# Designing a minibinder against a ribosomal subunit interface protein

Our target is a ribosomal subunit interface protein from Bacteroidota.

Target sequence: MKVNIQSVGFTAQSRLLEFVEQKVGKLQKFEDRIEGAEVYLKLESGQEERKVAEIKLLVSGEDLFASKQANSFEEATDGATEALRRQLLKRKGKLND

Starting binder: MTKEEFYDKLEDIMDLIFKEIMKEAKNLPFKDISEVASAFREEIQNAAYGDAKLRDEAIAFLKTNRKSIKESLKKKALALQ

A model of the two together, with the target as the first chain:
Amino acid sequence: MKVNIQSVGFTAQSRLLEFVEQKVGKLQKFEDRIEGAEVYLKLESGQEERKVAEIKLLVSGEDLFASKQANSFEEATDGATEALRRQLLKRKGKLND
Amino acid sequence: MTKEEFYDKLEDIMDLIFKEIMKEAKNLPFKDISEVASAFREEIQNAAYGDAKLRDEAIAFLKTNRKSIKESLKKKALALQ
Repeated sequence: MKVNIQSVGFTAQSRLLEFVEQKVGKLQKFEDRIEGAEVYLKLESGQEERKVAEIKLLVSGEDLFASKQANSFEEATDGATEALRRQLLKRKGKLND
Repeated sequence: MTKEEFYDKLEDIMDLIFKEIMKEAKNLPFKDISEVASAFREEIQNAAYGDAKLRDEAIAFLKTNRKSIKESLKKKALALQ
């Protein structure tokens, strides 16, 4: 799966990019028709520096999207990929216990 | 509502709006949708600053006007092209 990662307002370290690629890439375990992913890592303005991960999955016929805000990009990525995992399972008609 | 509750609810509503824009306007670049959504989210957060009742009102406004907000953001994203 091809993962395109862009950082907005900062330069992402390679360790962060590798983490994001690995986490997003694991979603292919739940859906083999994923063509790729677009990821935006963003610092949002304010007194508190808030870190956002926005992830779009390119799935044939219908793109999926999730975003999360957290204290770190790693945590935001984890939350967004978990949300996408739930959407992938729901789309296939599988029920969560 | 507390700030934490507000951020959670705002995130949920904005995700729904984002998903609907992507489904309705497949020709809009993800980058442009992301840009206008971020600007709007910051506006809402600023409007709700410092007061729990303002945060309640902001969420109620978003729920009541979700369709109109969606169309406005879609139009703004189109204007970026």

Every structure and binding effect we will see is predicted by computation, not measured in a laboratory.

## Y7→L + Q45→Y

We begin with binder Y7, on helix 1, which rests against target R50, and Q45, on helix 2, which grazes target E44, R50 and Q69. The design scores level with its parent, the starting binder, so we keep the parent. Leucine hardly reaches R50, but the new tyrosine packs there, so one ring may be standing in for the other.

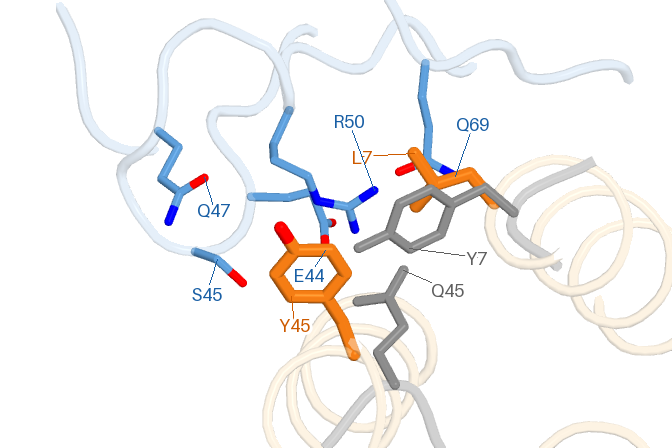
Y7→L and Q45→Y near target E44, R50 and Q69, with old side chains gray, new ones orange and target residues blue. These views use one predicted model apiece and draw its polar contacts as dashes; only those that persist from model to model count as bonds in the text.

## F18→Q + R41→Q

Binder F18 lies against target F65, and R41, on helix 2, forms salt bridges with target E44 and E54. Making both glutamine is predicted to impair binding, and we drop the pair. No reliable pose emerges. Losing either the aromatic contact or the charge pairing could be responsible.

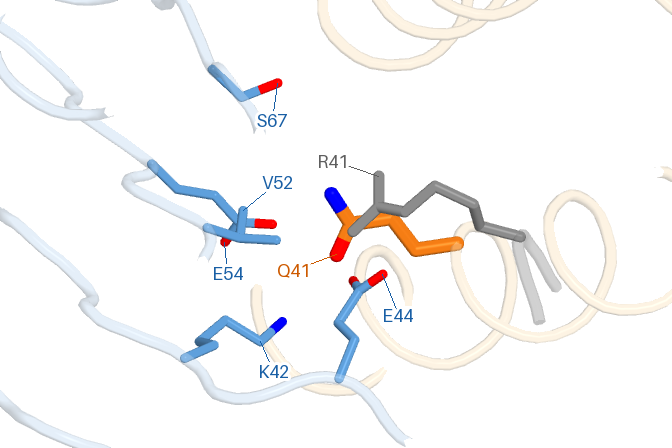
R41→Q, overlaid on the parent's pose, near target E44 and E54.

## L16→E + M22→I

On helix 1, L16 has no lasting contact, while M22 touches target K56 and F65. This design is expected to be a much stronger binder and becomes the parent. Isoleucine keeps both partners, and binder R41 gains a hydrogen bond to target S67 as D15 loses one. A stiffer, branched side chain may seat better against F65, though E16 could contribute without touching the target.

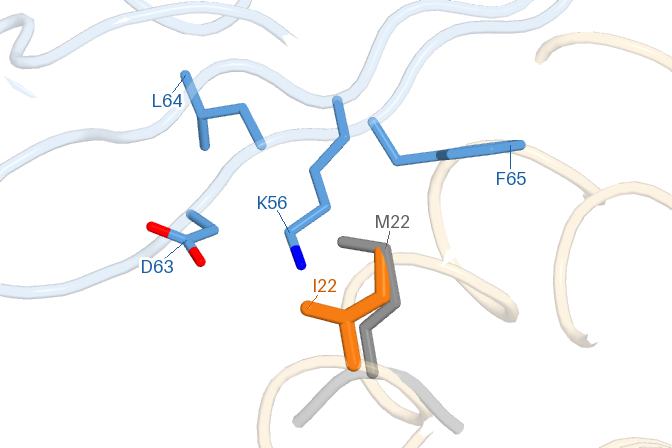
M22→I beside target K56 and F65.

## S34→I + S38→K

Now two serines on helix 2. Both hydrogen-bond to target K42; S34 also bonds to target E54, and S38 to target E44. The design scores far below the parent. It has no dependable pose, but both hydroxyls are gone, and the larger replacements probably crowd this polar patch, with lysine bringing like charge toward K42.

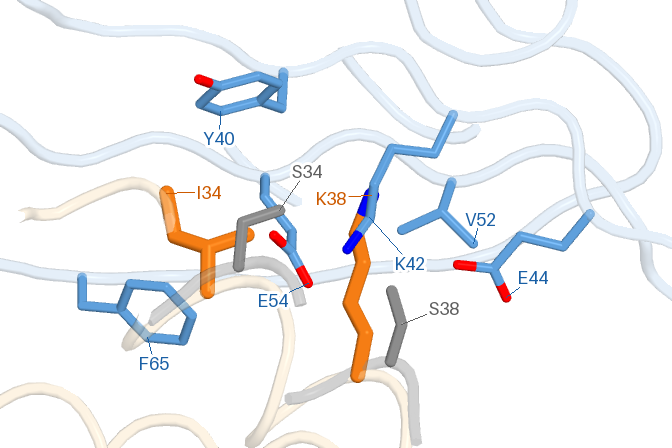
S34→I and S38→K, overlaid on the parent's pose, near target K42, E44 and E54.

## K19→Q + D32→Y

Binder K19, on helix 1, leans on target L64, while D32, on helix 2, has no steady partner. The pair is predicted to improve binding, and we carry both forward. Glutamine keeps L64 and adds hydrogen bonds to target E62 and the backbone of D63 and F65. An amide can both donate and accept, which suits an exposed strand edge. That is the likelier explanation, since Y32 stays out of contact.

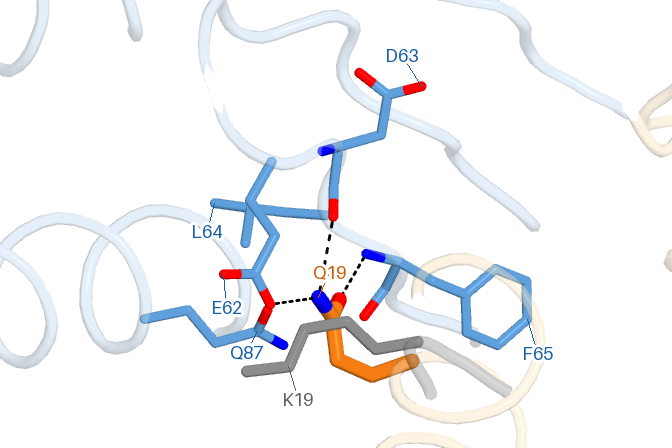
K19→Q beside target E62, D63, L64 and F65.

## D15→E + F30→I

Binder D15 touches target A66, bonds to the S67 backbone and pairs with K68. F30, on helix 2, spreads over target E38, Y40, E54, I55, K56 and F65. We get a design expected to be a much weaker binder. Glutamate retains only the salt bridge, and isoleucine loses E38, E54 and I55. The flat ring probably covers this sheet better, though either change could be costly.

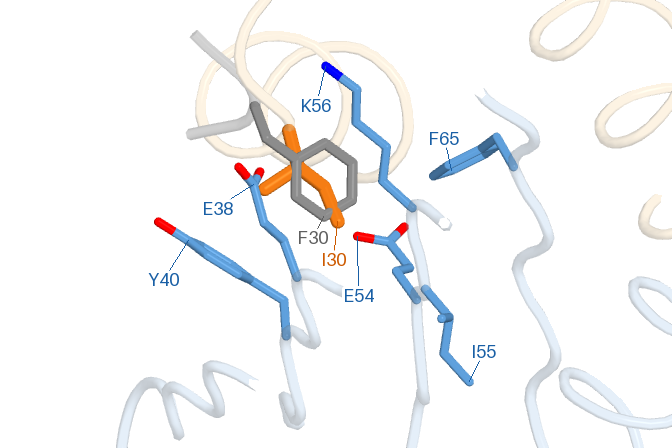
F30→I over target E38, Y40, E54, I55, K56 and F65.

## I22→N + S34→A

Here I22 sits against target K56 and F65, and S34 bonds through its hydroxyl to target K42 and E54. These changes are predicted to impair binding severely. Asparagine loses F65, and alanine keeps its backbone bond to K42 and its contact with target Y40 but gives up the side-chain bonds. Small size alone may not be enough at 34, although the polar residue at 22 clouds that reading.

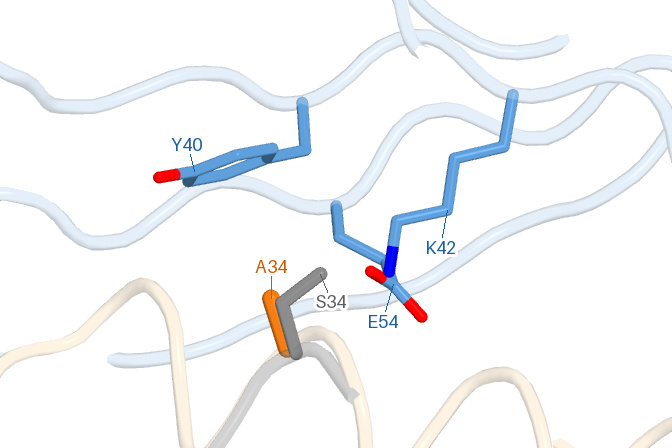
S34→A near target Y40, K42 and E54.

## E11→N + Q19→L + N46→L

Binder E11, on helix 1, touches target K68 and bonds to the Q69 backbone. Q19 bonds along target E62, D63 and F65, and N46, on helix 2, brushes target Q47. The result scores below the parent. N11 and L19 still pack against the target, but their hydrogen bonds vanish, and L46 is out of contact. These strand edges seem to reward polar partners.

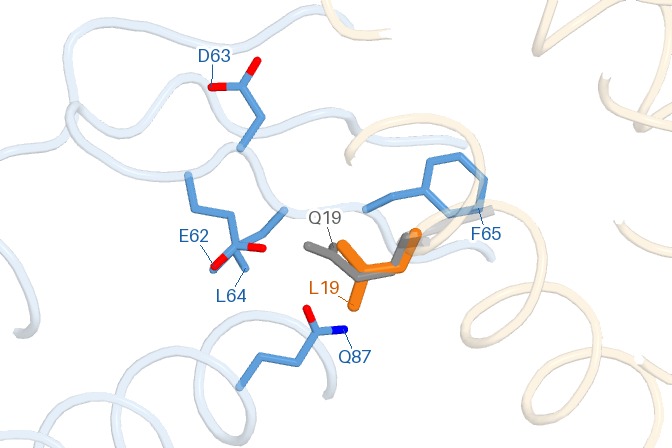
Q19→L beside target E62, D63, L64 and F65.

## F18→Y + I22→K

Both binder residues press on target F65, and I22 also meets target K56. This design is expected to bind far more weakly. Its pose is uncertain, so we can only infer that a hydroxyl and a charge suit this nonpolar spot poorly, especially with lysine facing K56.

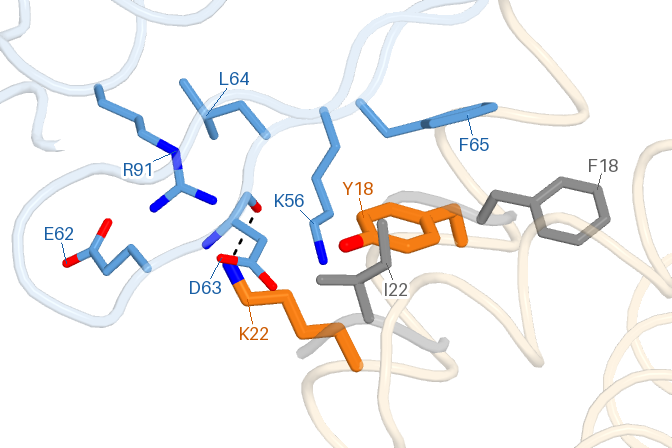
F18→Y and I22→K near target K56 and F65.

## F18→Y + S38→T

We try that tyrosine again, replacing the F18 that lies on target F65, while changing S38, which bonds to target K42 and E44. The design falls far below the parent's score. Yet tyrosine keeps F65, threonine keeps K42, and both bond to target E54. The contacts do not readily explain the loss; perhaps even small additions crowd the region around E54.

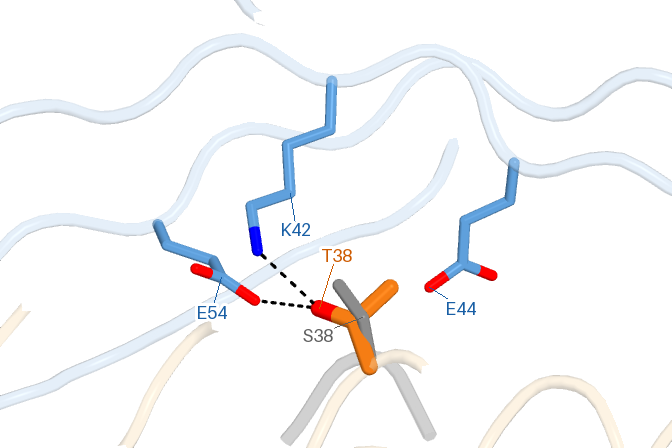
S38→T near target K42, E44 and E54.

## K3→E + D15→E + K23→A

Along helix 1, K3 pairs with target E48, D15 engages target A66, S67 and K68, and K23 touches target E62. The prediction is for greatly impaired binding. With no trustworthy pose, charge is our best guess: glutamate at 3 would repel E48, and E62 loses its positive neighbor. Glutamate at 15 also appears in a second poor design.

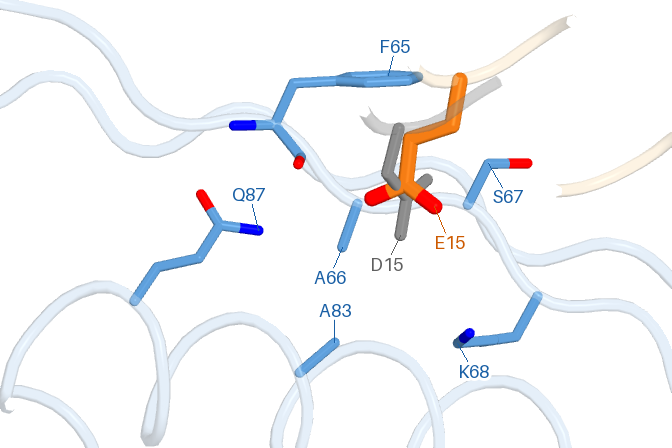
D15→E near target A66, S67 and K68.

## S34→L + A37→L + Y49→M

Binder S34 bonds to target K42 and E54, nearby A37 just reaches E54, and Y49, in a loop, rests on target Q47. The design scores far below the parent. No convincing pose appears. Two leucines probably overfill the space against the target's sheet while offering its charges nothing to bond with.

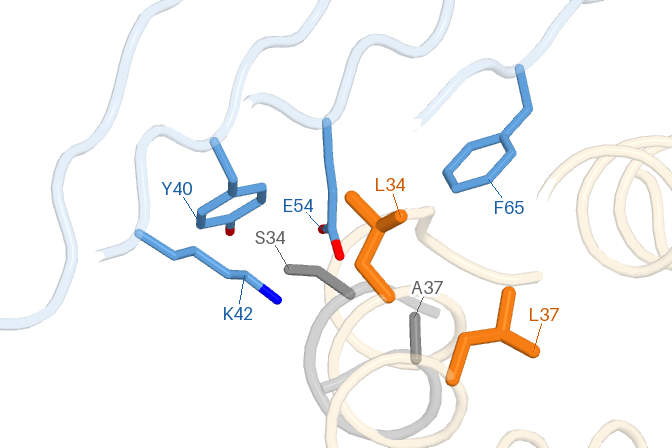
S34→L and A37→L, overlaid on the parent's pose, near target Y40, K42 and E54.

## D12→E + F30→L + S38→Y

Binder D12 skims target K68, F30 covers the patch around target Y40 and F65, and S38 bonds to target K42 and E44. We again expect a much weaker binder. The pose is unresolved, but a lost ring at 30 and added bulk at 38 would both fit what we have seen.

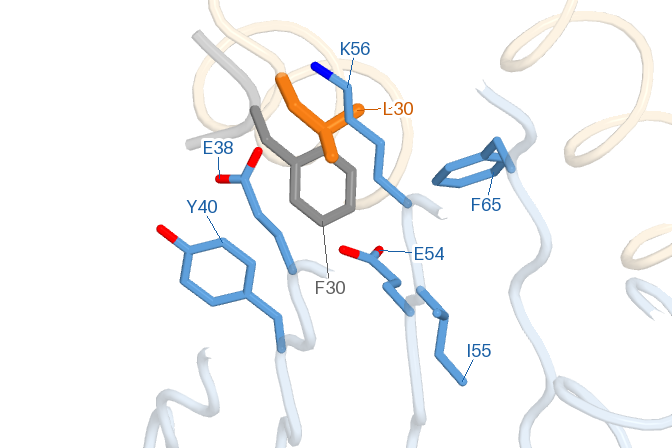
F30→L, overlaid on the parent's pose, near target Y40, K56 and F65.

## I22→T + K31→I

Binder I22 contacts target K56 and F65, while K31, on helix 2, only grazes target Y40. This pair is predicted to impair binding sharply. I31 settles against Y40, but threonine leaves both old partners for target D63. Threonine is branched like isoleucine, so nonpolar bulk probably matters at 22 beyond branching alone.

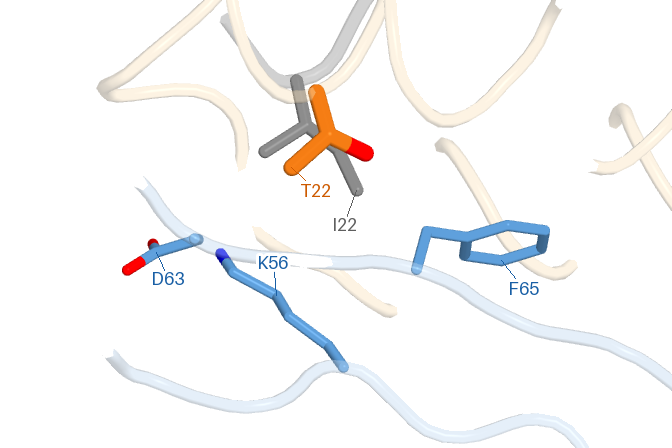
I22→T near target K56, D63 and F65.

## E11→D + Y49→G

Binder E11 meets target K68 and the Q69 backbone, and Y49 rests on target Q47. The score is essentially unchanged, and the parent stays. Aspartate preserves both contacts and adds another bond to Q69, while glycine loses Q47. Apparently a shorter acid serves at 11, and the loop's ring is dispensable.

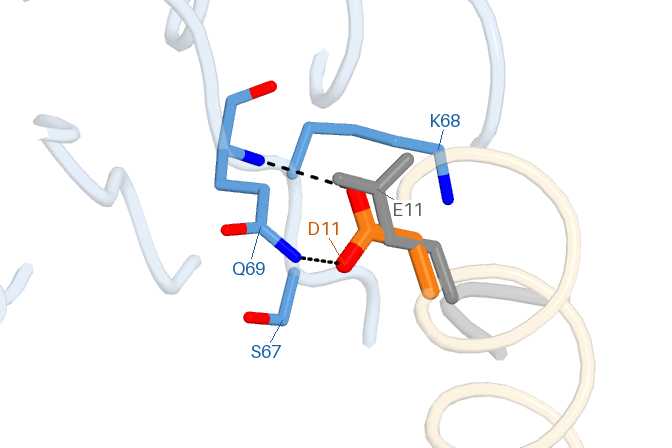
E11→D beside target K68 and Q69.

## K9→A + D15→T + D51→N

Neither K9, on helix 1, nor D51, in a loop, holds a steady contact; D15 engages target A66, S67 and K68. This design scores above the parent and replaces it. Threonine keeps A66 and the S67 backbone bond without the K68 salt bridge, and binder E11 now reaches S67. A short polar side chain may matter more than charge at 15, though the other two changes, still out of contact, could share the credit.

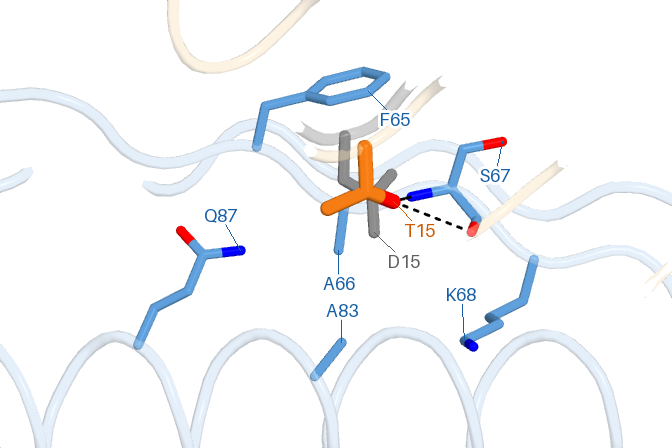
D15→T beside target A66, S67 and K68.

## K23→R + K26→M + R41→L

Binder K23 pairs with target E62, and K26, in a loop, brushes target G61. R41 bridges target E44 and E54, touches V52 and bonds to S67. The design is expected to be a far weaker binder. R23 keeps its salt bridge and M26 remains marginal, but leucine only packs against E44. Losing arginine's polar network is the likeliest cause.

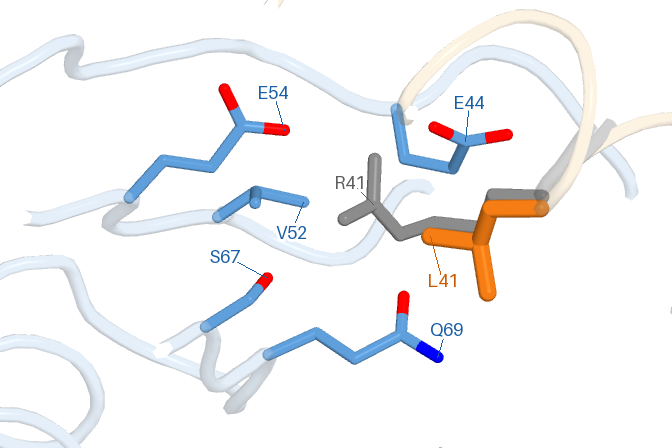
R41→L near target E44, V52, E54 and S67.

## M14→N + K31→R

Binder M14, on helix 1, lightly touches target F65, as K31 does target Y40. The changes are predicted to impair binding heavily. There is no reliable pose, and such faint contacts do not explain it. Perhaps methionine supports the binder's own core, where asparagine would fit badly.

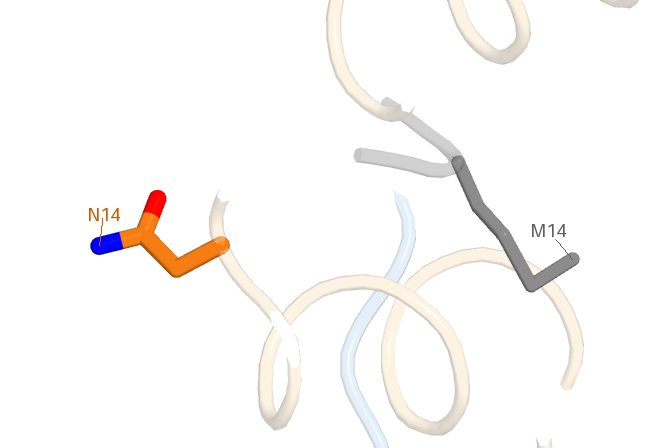
M14→N, overlaid on the parent's pose, with no target residue close enough to show.

## What this target wants

Our best design carries K9→A + D15→T + L16→E + K19→Q + M22→I + D32→Y + D51→N. It scores far above the start, with a confidently predicted interface.

Final binder: MTKEEFYDALEDIMTEIFQEIIKEAKNLPFKYISEVASAFREEIQNAAYGNAKLRDEAIAFLKTNRKSIKESLKKKALALQ

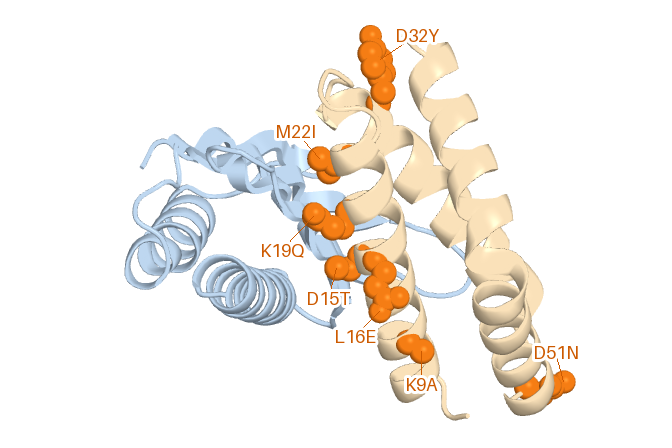
The final complex, with the target pale blue, the binder pale orange and changed side chains as orange spheres.

The predictions favor a nonpolar center around target F65: phenylalanine at binder positions 18 and 30, and isoleucine at 22. Along the target's strand edges, they favor hydrogen-bonding side chains, with glutamine at binder 19, threonine at 15 and an acid at 11. Facing target K42, E44 and E54, they favor serines at binder 34 and 38 and arginine at 41. At the margins, binder K3 and K23 complement target E48 and E62.

Because the changes come in groups, these preferences are inferences. Still, the predictions argue against polar residues at binder 22, losing the ring at 30, altering F18, enlarging either serine or removing arginine's charge at 41. They also suggest care with residues such as M14 and K31, which scarcely meet the target yet cannot be assumed free to change.